# Side chain by side chain: a minibinder against a NifU domain

The target is the NIF system FeS cluster assembly NifU N-terminal domain-containing protein from Bacteria candidate phyla.

Target sequence: MSIYQEIILDHYKHPKNFGEIDKPSKSSRAINTVCGDKIFLTAEIKDNKLINIKFSGTGCAIAVASASLLTENIKGMTVADLRKLDQSFILKLLHIELTPNRLKCALLPLEALHKLTT

Starting binder sequence: DAREVAFEALRAVNNALDLGEILNPEKYEEFLRKMSSLVERLEREARRAGADRRFVDRVKESYRRVVRGPSEEALERLAEDLQEVLRRLQ

Predicted complex (target, then binder):
Amino acid sequence: MSIYQEIILDHYKHPKNFGEIDKPSKSSRAINTVCGDKIFLTAEIKDNKLINIKFSGTGCAIAVASASLLTENIKGMTVADLRKLDQSFILKLLHIELTPNRLKCALLPLEALHKLTT
Amino acid sequence: DAREVAFEALRAVNNALDLGEILNPEKYEEFLRKMSSLVERLEREARRAGADRRFVDRVKESYRRVVRGPSEEALERLAEDLQEVLRRLQ
């Protein structure tokens, strides 16, 4: 198991920002119908900045670790900057090679984030 | 229900592939205990749902091949067979 696989496993078992914000200003969901993964985001946005964010749902280790790493690394960003985040941002956080199907699971939290910011 | 069990099984297979669990004896043993339980549950739940037995039987056979000779190819085949069960349960 590589160091990056161990980091992914740690985020799967001990996710950062797991849960739901009570009375959030924005919420969203994304679902991968192929693998059944579901990611929900709840967020507090004030003055066009992301103040706090939590995620919940069910998913494989890749999807959960992606959500954990994403939510840990985006607090304080403006809504405009959040909209600009793309696939390369997620892949830099994960540091592993993924097949196209596994990549879709890795990008599920980013999909939910884009829905949150529109 | 049968769909939820099949999704849970598919996630376990994908985690094993993504994290290289067959290369770690402790992780592989944990995977086998989990998968054995999930395959048994899938058979029961699919029967209750009236699902075509042929697709569940293929999952059971693919799982036996993983047990006999673990490989990425065997895990990928099991994942494909689980995906087919999910398509039939829609």
């Amino acid at each position: 198991m590589s160091i990056y696989q161990e980091i992914i496993l740690d985020h799967y078992k001990h996710p950062k920002n797991f849960g739901e914000i009570d009375k959030p200003s924005k919420s969203s969901r994304a679902i991968n119908t192929v693998c059944g993964d579901k990611i929900f985001l709840t967020a507090e946005i004030k003055d066009n900045k992301l103040i706090n964010i939590k995620f919940s749902g069910t998913g494989c280790a890749i999807a959960v670790a992606s959500a954990s790493l994403l939510t840990e690394n985006i607090k304080g960003m403006t809504v405009a900057d959040l909209r600009k985040l793309d696939q390369s941002f997620i892949l830099k956080l994960l540091h592993i090679e993924l097949t196209p199907n596994r990549l879709k699971c890795a990008l599920l939290p980013l999909e939910a984030l884009h829905k949150l910011t529109t | 229900d049968a769909r939820e069990v099949a999704f849970e099984a598919l996630r376990a297979v994908n985690n094993a592939l993504d994290l290289g669990e067959i290369l770690n004896p402790e992780k592989y043993e944990e995977f086998l205990r989990k998968m054995s339980s999930l395959v048994e549950r899938l058979e029961r739940e699919a029967r209750r749902a009236g699902a075509d037995r042929r697709f569940v039987d293929r999952v059971k056979e693919s799982y036996r091949r993983v047990v006999r000779g673990p490989s990425e190819e065997a895990l990928e085949r099991l994942a494909e067979d689980l995906q087919e069960v999910l398509r039939r349960l829609q």

Nothing here has been measured in a lab: every structure and every effect on binding is a computed prediction.

## The first helix and its surroundings

Would Phe7Leu and Asp18Trp strengthen the binder's grip on the target? No, the predicted grip is far weaker. Both positions lie in the binder's first helix. Phe7 rests against the target's Cys35 and Gly36, while Asp18 forms a salt bridge with target Arg102, touches Ile62 and hydrogen bonds through its backbone to Gln5. The mutant gives up both the ring at position 7 and the negative charge at 18, and it cannot be placed reliably on the target. Either change could be responsible, and the starting sequence remains the working design.

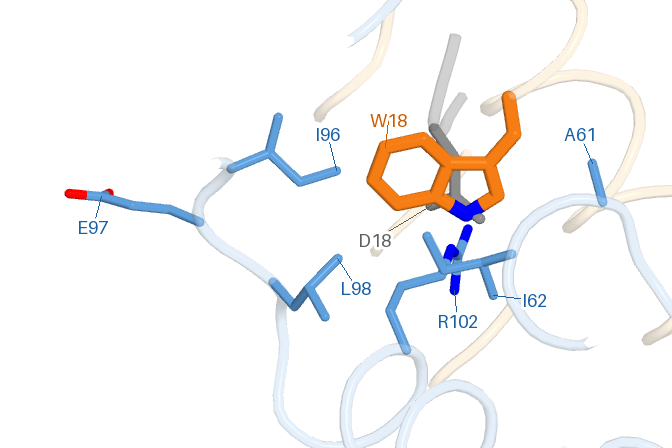
Asp18Trp near target Ile62, Ile96 and Arg102, with the old side chain in gray, the new one in orange and the target's residues in blue. Only one of the repeated predictions is pictured each time, with dashes for its possible hydrogen bonds; the description keeps to bonds found in a majority of the models.

Does Gly20Ser make this a better or a worse binder? A much worse one, according to the prediction. Binder Gly20 sits in the loop after the first helix and only grazes target Gln5. With serine there, no convincing bound arrangement emerges. Glycine can adopt backbone shapes that other residues find costly, which may matter in this particular sequence, but the faint contact does not explain the loss.

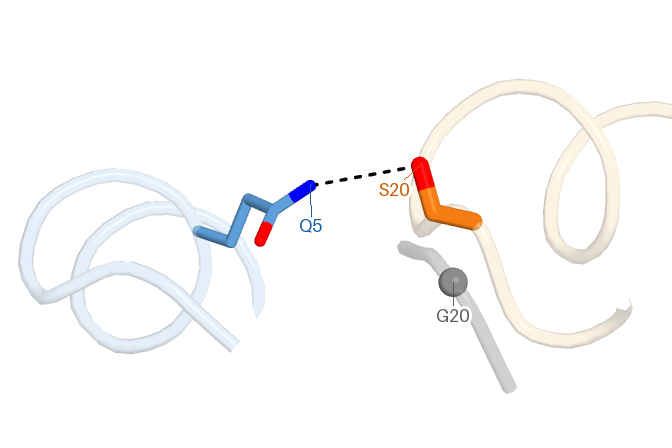
Gly20Ser beside target Gln5.

Is it true that Tyr63Phe leaves binding unaffected? Yes, predicted binding is essentially the same. Position 63 is in the binder's third helix, and neither ring makes lasting contact with the target. Elsewhere, binder Asn15 loses its hydrogen bond to target Tyr12 and its contact with Cys60, at no evident cost. With nothing gained, the working design keeps tyrosine.

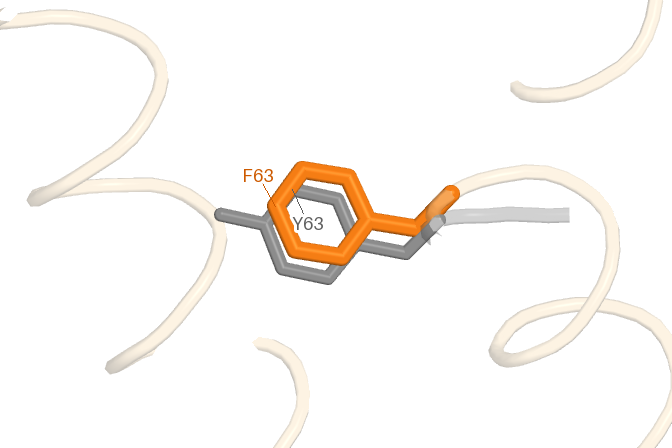
Tyr63Phe, with no target residue close enough to be drawn.

What happens to binding with Leu19Phe? It is predicted to get much weaker. Leu19, at the end of the binder's first helix, nestles against Gln5, Ile8 and Leu9 on a target helix, whereas the mutant finds no dependable fit. Phenylalanine is also hydrophobic, so the likely problem is shape: a broad, rigid ring may not fit where a branched leucine does.

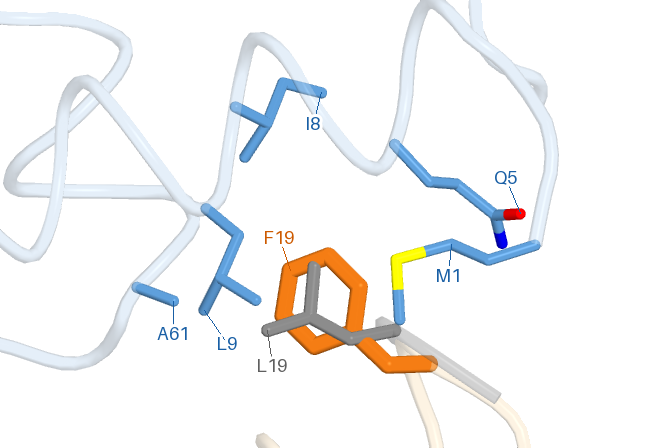
Leu19Phe among target Gln5, Ile8 and Leu9.

Would the binder bind better or worse after Asp18Glu? Far worse, the model predicts. Glutamate keeps the charge that binder Asp18 offers target Arg102 and adds just one methylene group, yet the binder's placement becomes uncertain. This suggests that charge alone is not enough, and that the acid must also sit at a suitable distance from the helix.

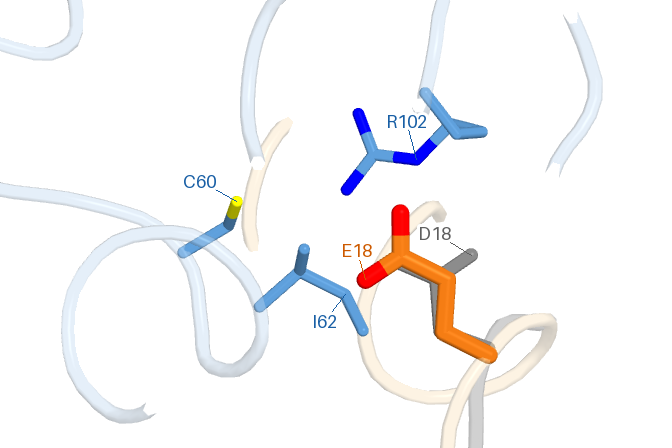
Asp18Glu, laid onto the earlier design's pose, near target Cys60, Ile62 and Arg102.

Would Leu10Val with Gly20Tyr tighten the grip? No, the computed grip weakens sharply. In the working design, first-helix Leu10 brushes target Val34 and Cys35, and Gly20 skims target Gln5. The mutant has no well-defined binding position. Valine is shorter than leucine and less comfortable in a helix, while tyrosine adds bulk to the loop, but their effects cannot be separated here.

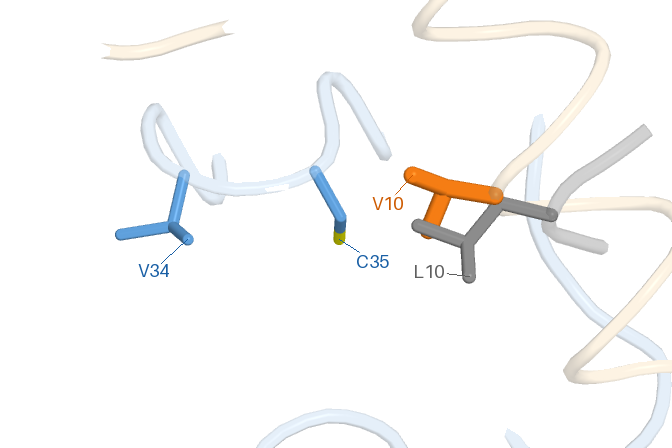
Leu10Val beside target Val34 and Cys35.

Do Asn14Gln and Asp18Gln make a better or a worse binder? A far worse one is predicted. Binder Asn14 and Asp18 sit about a helical turn apart, and both meet target Arg102. The changes lengthen both side chains and remove the charge behind the salt bridge. That plausibly spoils the fit around the arginine, though the modelled complex is too uncertain to show how.

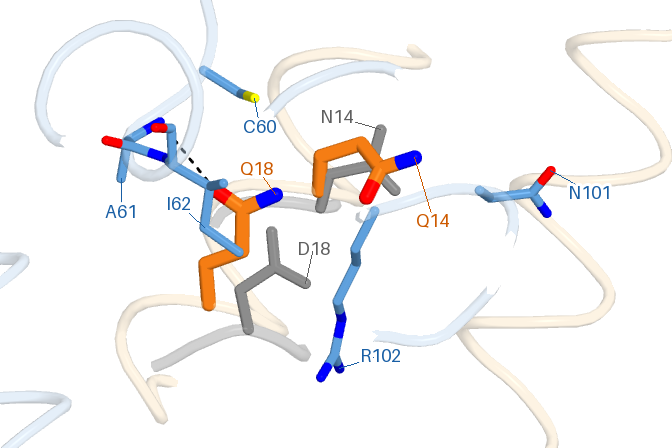
Asn14Gln and Asp18Gln near target Ile62, Asn101 and Arg102.

Is binding unaffected by Arg11Gln together with Leu19Pro? No, it is expected to drop steeply. Binder Arg11 lies against the target's Gly59 and Cys60 loop, and binder Leu19 covers target Gln5, Ile8 and Leu9. No trustworthy contacts can be assigned to the mutant. Glutamine has less reach than arginine, and proline can distort a helix while offering less hydrophobic surface, so both changes are suspects.

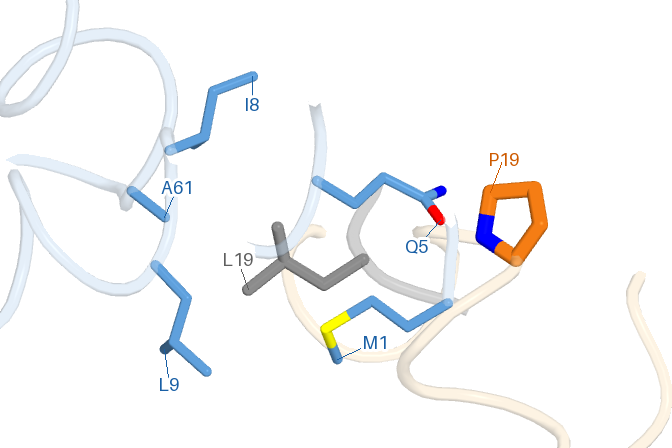
Leu19Pro, laid onto the earlier design's pose, near target Gln5, Ile8 and Leu9.

## Along the first helix and into the loop

What happens if we combine Leu17Ile and Gly20Ser? Predicted binding improves. Binder Ser20 now hydrogen bonds to target Gln5, which glycine only grazed. Position 17, in the binder's first helix, has no persistent target contact as either leucine or isoleucine.

Gly20Ser fares badly on its own, so Ile17 makes the difference when serine is present, perhaps by adjusting the binder's internal packing so that the hydroxyl can reach its partner. Leu17Ile is not tested alone. Both changes enter the working design.

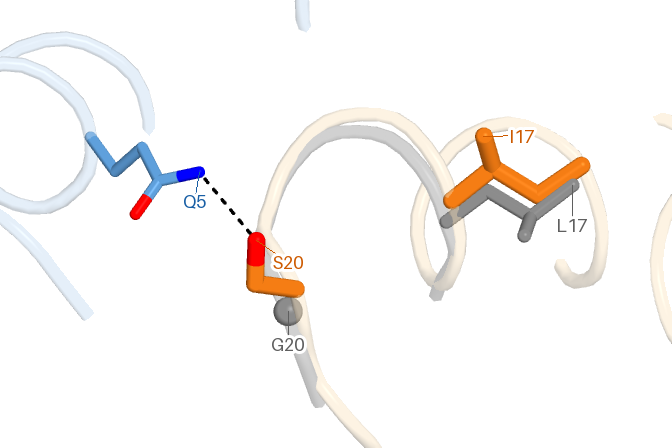
Leu17Ile and Gly20Ser with target Gln5.

Would this new working design bind better or worse after Leu10Ile and Arg11Glu? Much worse, by prediction. Binder Leu10 leans on target Cys35 and binder Arg11 on target Gly59 and Cys60, but the mutant does not settle into a credible complex. Glutamate may be repelled by the target's nearby Asp37, or isoleucine's branch close to the backbone may disturb the fit.

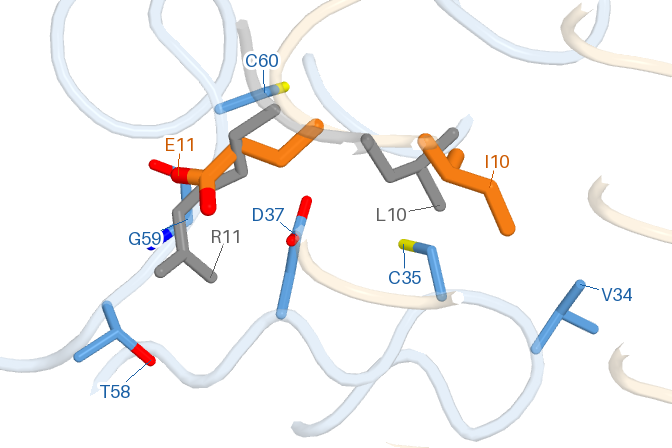
Leu10Ile and Arg11Glu near target Cys35, Asp37, Gly59 and Cys60.

Would Asp18Arg and Ser20Tyr strengthen the binder's hold? No, the modelled hold is far weaker, with no clear way to dock. Binder Asp18 pairs with target Arg102, so an arginine in its place would bring like charges together. Tyrosine, meanwhile, carries its hydroxyl much farther out than the serine that bonds to target Gln5. Either could account for the result.

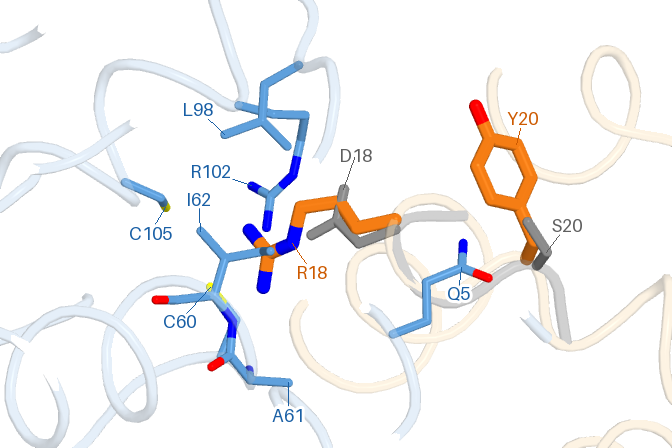
Asp18Arg and Ser20Tyr, laid onto the earlier design's pose, near target Gln5, Ile62 and Arg102.

Is the binder better or worse with Asn14Asp and Ser20Thr? Far worse in the prediction. Binder Asn14 touches target Arg102, where an acid might seem welcome, and threonine retains a hydroxyl like the one binder Ser20 offers target Gln5. Even so, the mutant has no reliable placement. The earlier contacts do not explain why such modest changes cost so much.

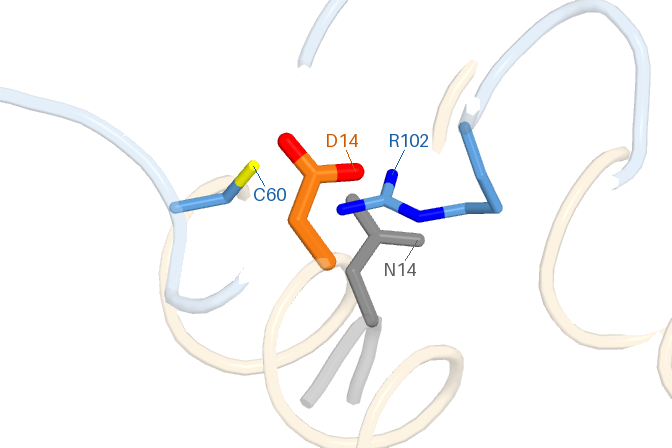
Asn14Asp near target Cys60 and Arg102.

## The flanking helices and the central face

Is it true that Lys27Leu makes no difference to binding? No, predicted binding rises. Position 27, in the binder's second helix, lightly touches target Met1 and Leu9 both before and after the change. In the starting structure, the lysine also lies near the target's positively charged Lys13. Leucine may relieve that repulsion and better suit the hydrophobic neighbours. The working design takes on Leu27.

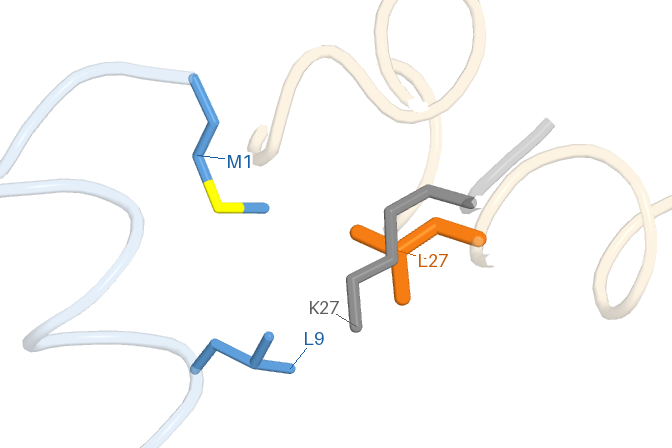
Lys27Leu beside target Met1 and Leu9.

What becomes of binding with Phe7Asp and Asp18Tyr? It is computed to fall a long way, and the bound arrangement is left unresolved. A small acid replaces the binder ring that covers target Cys35 and Gly36, while a bulky neutral ring replaces the acid paired with target Arg102. Both sites probably lose chemistry that suits them.

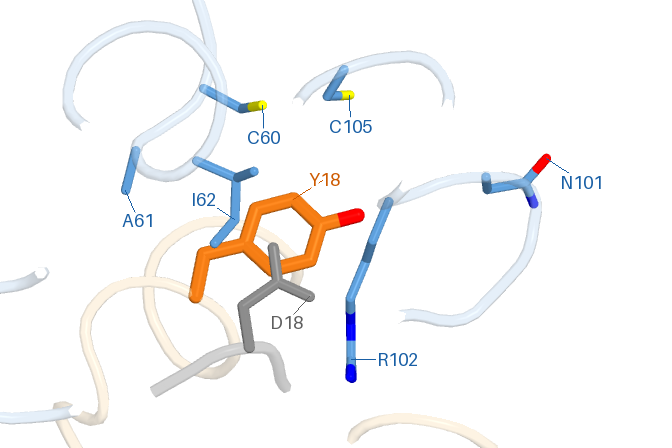
Asp18Tyr near target Cys60, Ile62 and Arg102.

Would Glu21Leu and Leu86Ile strengthen the grip? Yes, the predicted grip is stronger. In the binder's loop, Glu21 has no lasting target contact, whereas Leu21 just reaches target Met1. In the binder's fourth helix, Leu86 brushes target Val34, and Ile86 loses that touch. Extra hydrophobic surface near Met1 may help, but these small shifts do not clearly explain the gain, and neither change is isolated. Both join the working design.

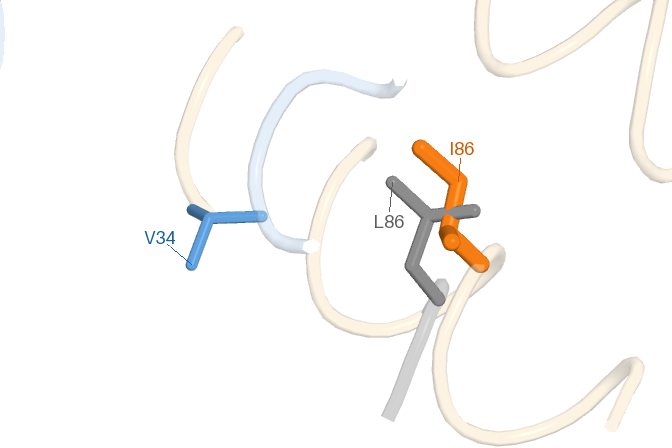
Leu86Ile near target Val34.

Does Leu27Asp give a better or a worse binder? A worse one, the model predicts. Binder Leu27 by now sits against target Met1. Aspartate trades that contact for a salt bridge with target Lys13, and further bridges appear from binder Glu30 to target Lys13 and from binder Arg11 to target Asp37.

Charged groups give up favorable interactions with water when they pair, so new salt bridges need not bring a net gain. Leucine beats both lysine and aspartate here, which suggests that hydrophobic character matters more than charge at this position. Leu27 stays.

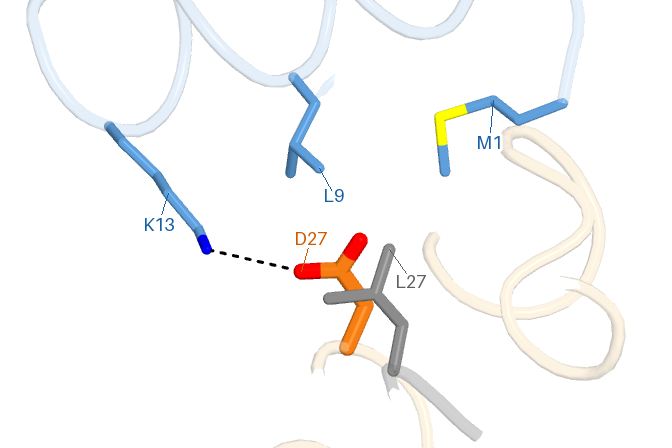
Leu27Asp among target Met1, Leu9 and Lys13.

Would Phe7Leu on its own leave binding untouched? No, binding is predicted to drop. Binder Phe7 spans target Cys35 and Gly36, while leucine keeps only the contact with Cys35. Glycine has no side chain to shield its backbone, and a flat ring probably covers that surface better than a branched chain. The working design retains Phe7.

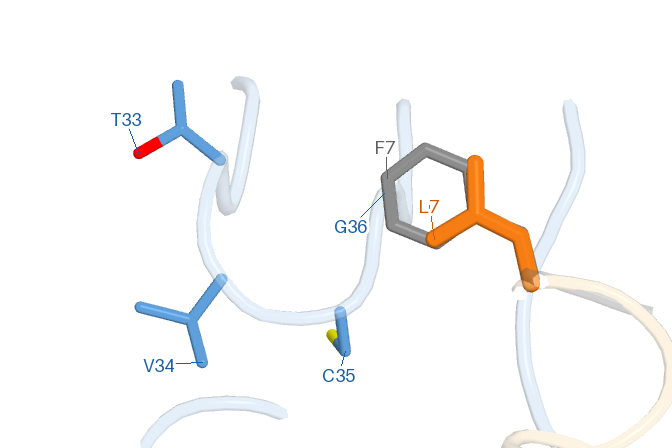
Phe7Leu beside target Thr33, Val34, Cys35 and Gly36.

Would the binder do better or worse after Asn15Tyr? Far worse, as modelled. Asn15, in the binder's first helix, fits against target Cys60 and Ala61 and hydrogen bonds to target Tyr12 and the backbone of Ala61. The mutant cannot be positioned with any certainty. Tyrosine is probably too large for this spot and unable to reproduce the small amide's hydrogen bonds, so Asn15 stays.

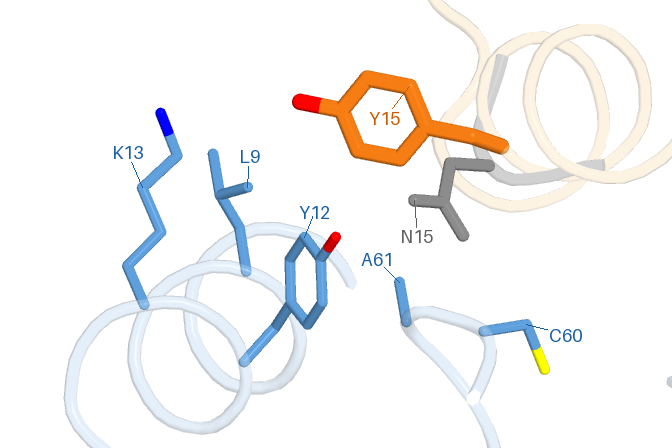
Asn15Tyr near target Tyr12, Cys60 and Ala61.

## The interface as a whole

The best design carries Leu17Ile, Gly20Ser, Glu21Leu, Lys27Leu and Leu86Ile. It is predicted to be a far better binder than the starting design, and its interface is modelled with confidence.

Final binder sequence: DAREVAFEALRAVNNAIDLSLILNPELYEEFLRKMSSLVERLEREARRAGADRRFVDRVKESYRRVVRGPSEEALERLAEDLQEVIRRLQ

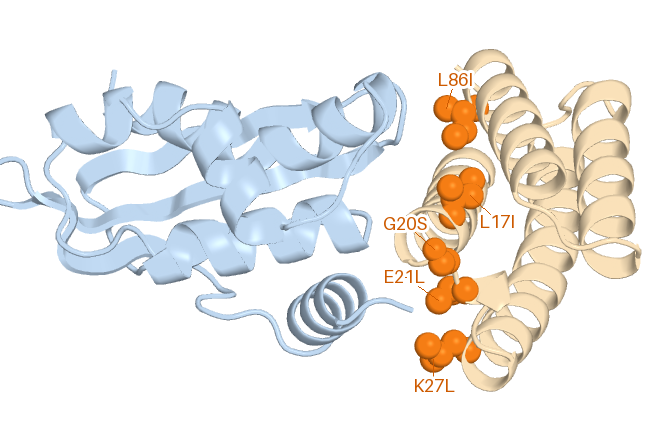
The whole final complex, with the target in pale blue, the binder in pale orange and the side chains that differ from the start as orange spheres.

The predictions favor a binder whose first helix carries the interface with closely fitted side chains. That means an aromatic ring at position 7 over target Cys35 and Gly36, and a small amide at 15 to bond with target Tyr12 and Ala61. It also means a short acid at 18 for target Arg102, and leucine at 19 against target Gln5, Ile8 and Leu9. A single-change mutant supports each of these preferences. Binder Leu10, Arg11 and Asn14 complete the face and look worth keeping, although they are only ever changed alongside another residue.

Around that face, the predictions favor binder Ser20 bonding to target Gln5, provided Ile17 comes with it, and a hydrophobic residue at 27 beside target Met1. Binder Leu21 and Ile86 are favored as a pair.

They argue against enlarging binder positions 15, 18 or 19, removing the ring at 7 or the acid at 18, and placing a charge at 27, even one that makes a salt bridge. Against this target, the predicted gains come from preserving the central contacts and refining the residues around them.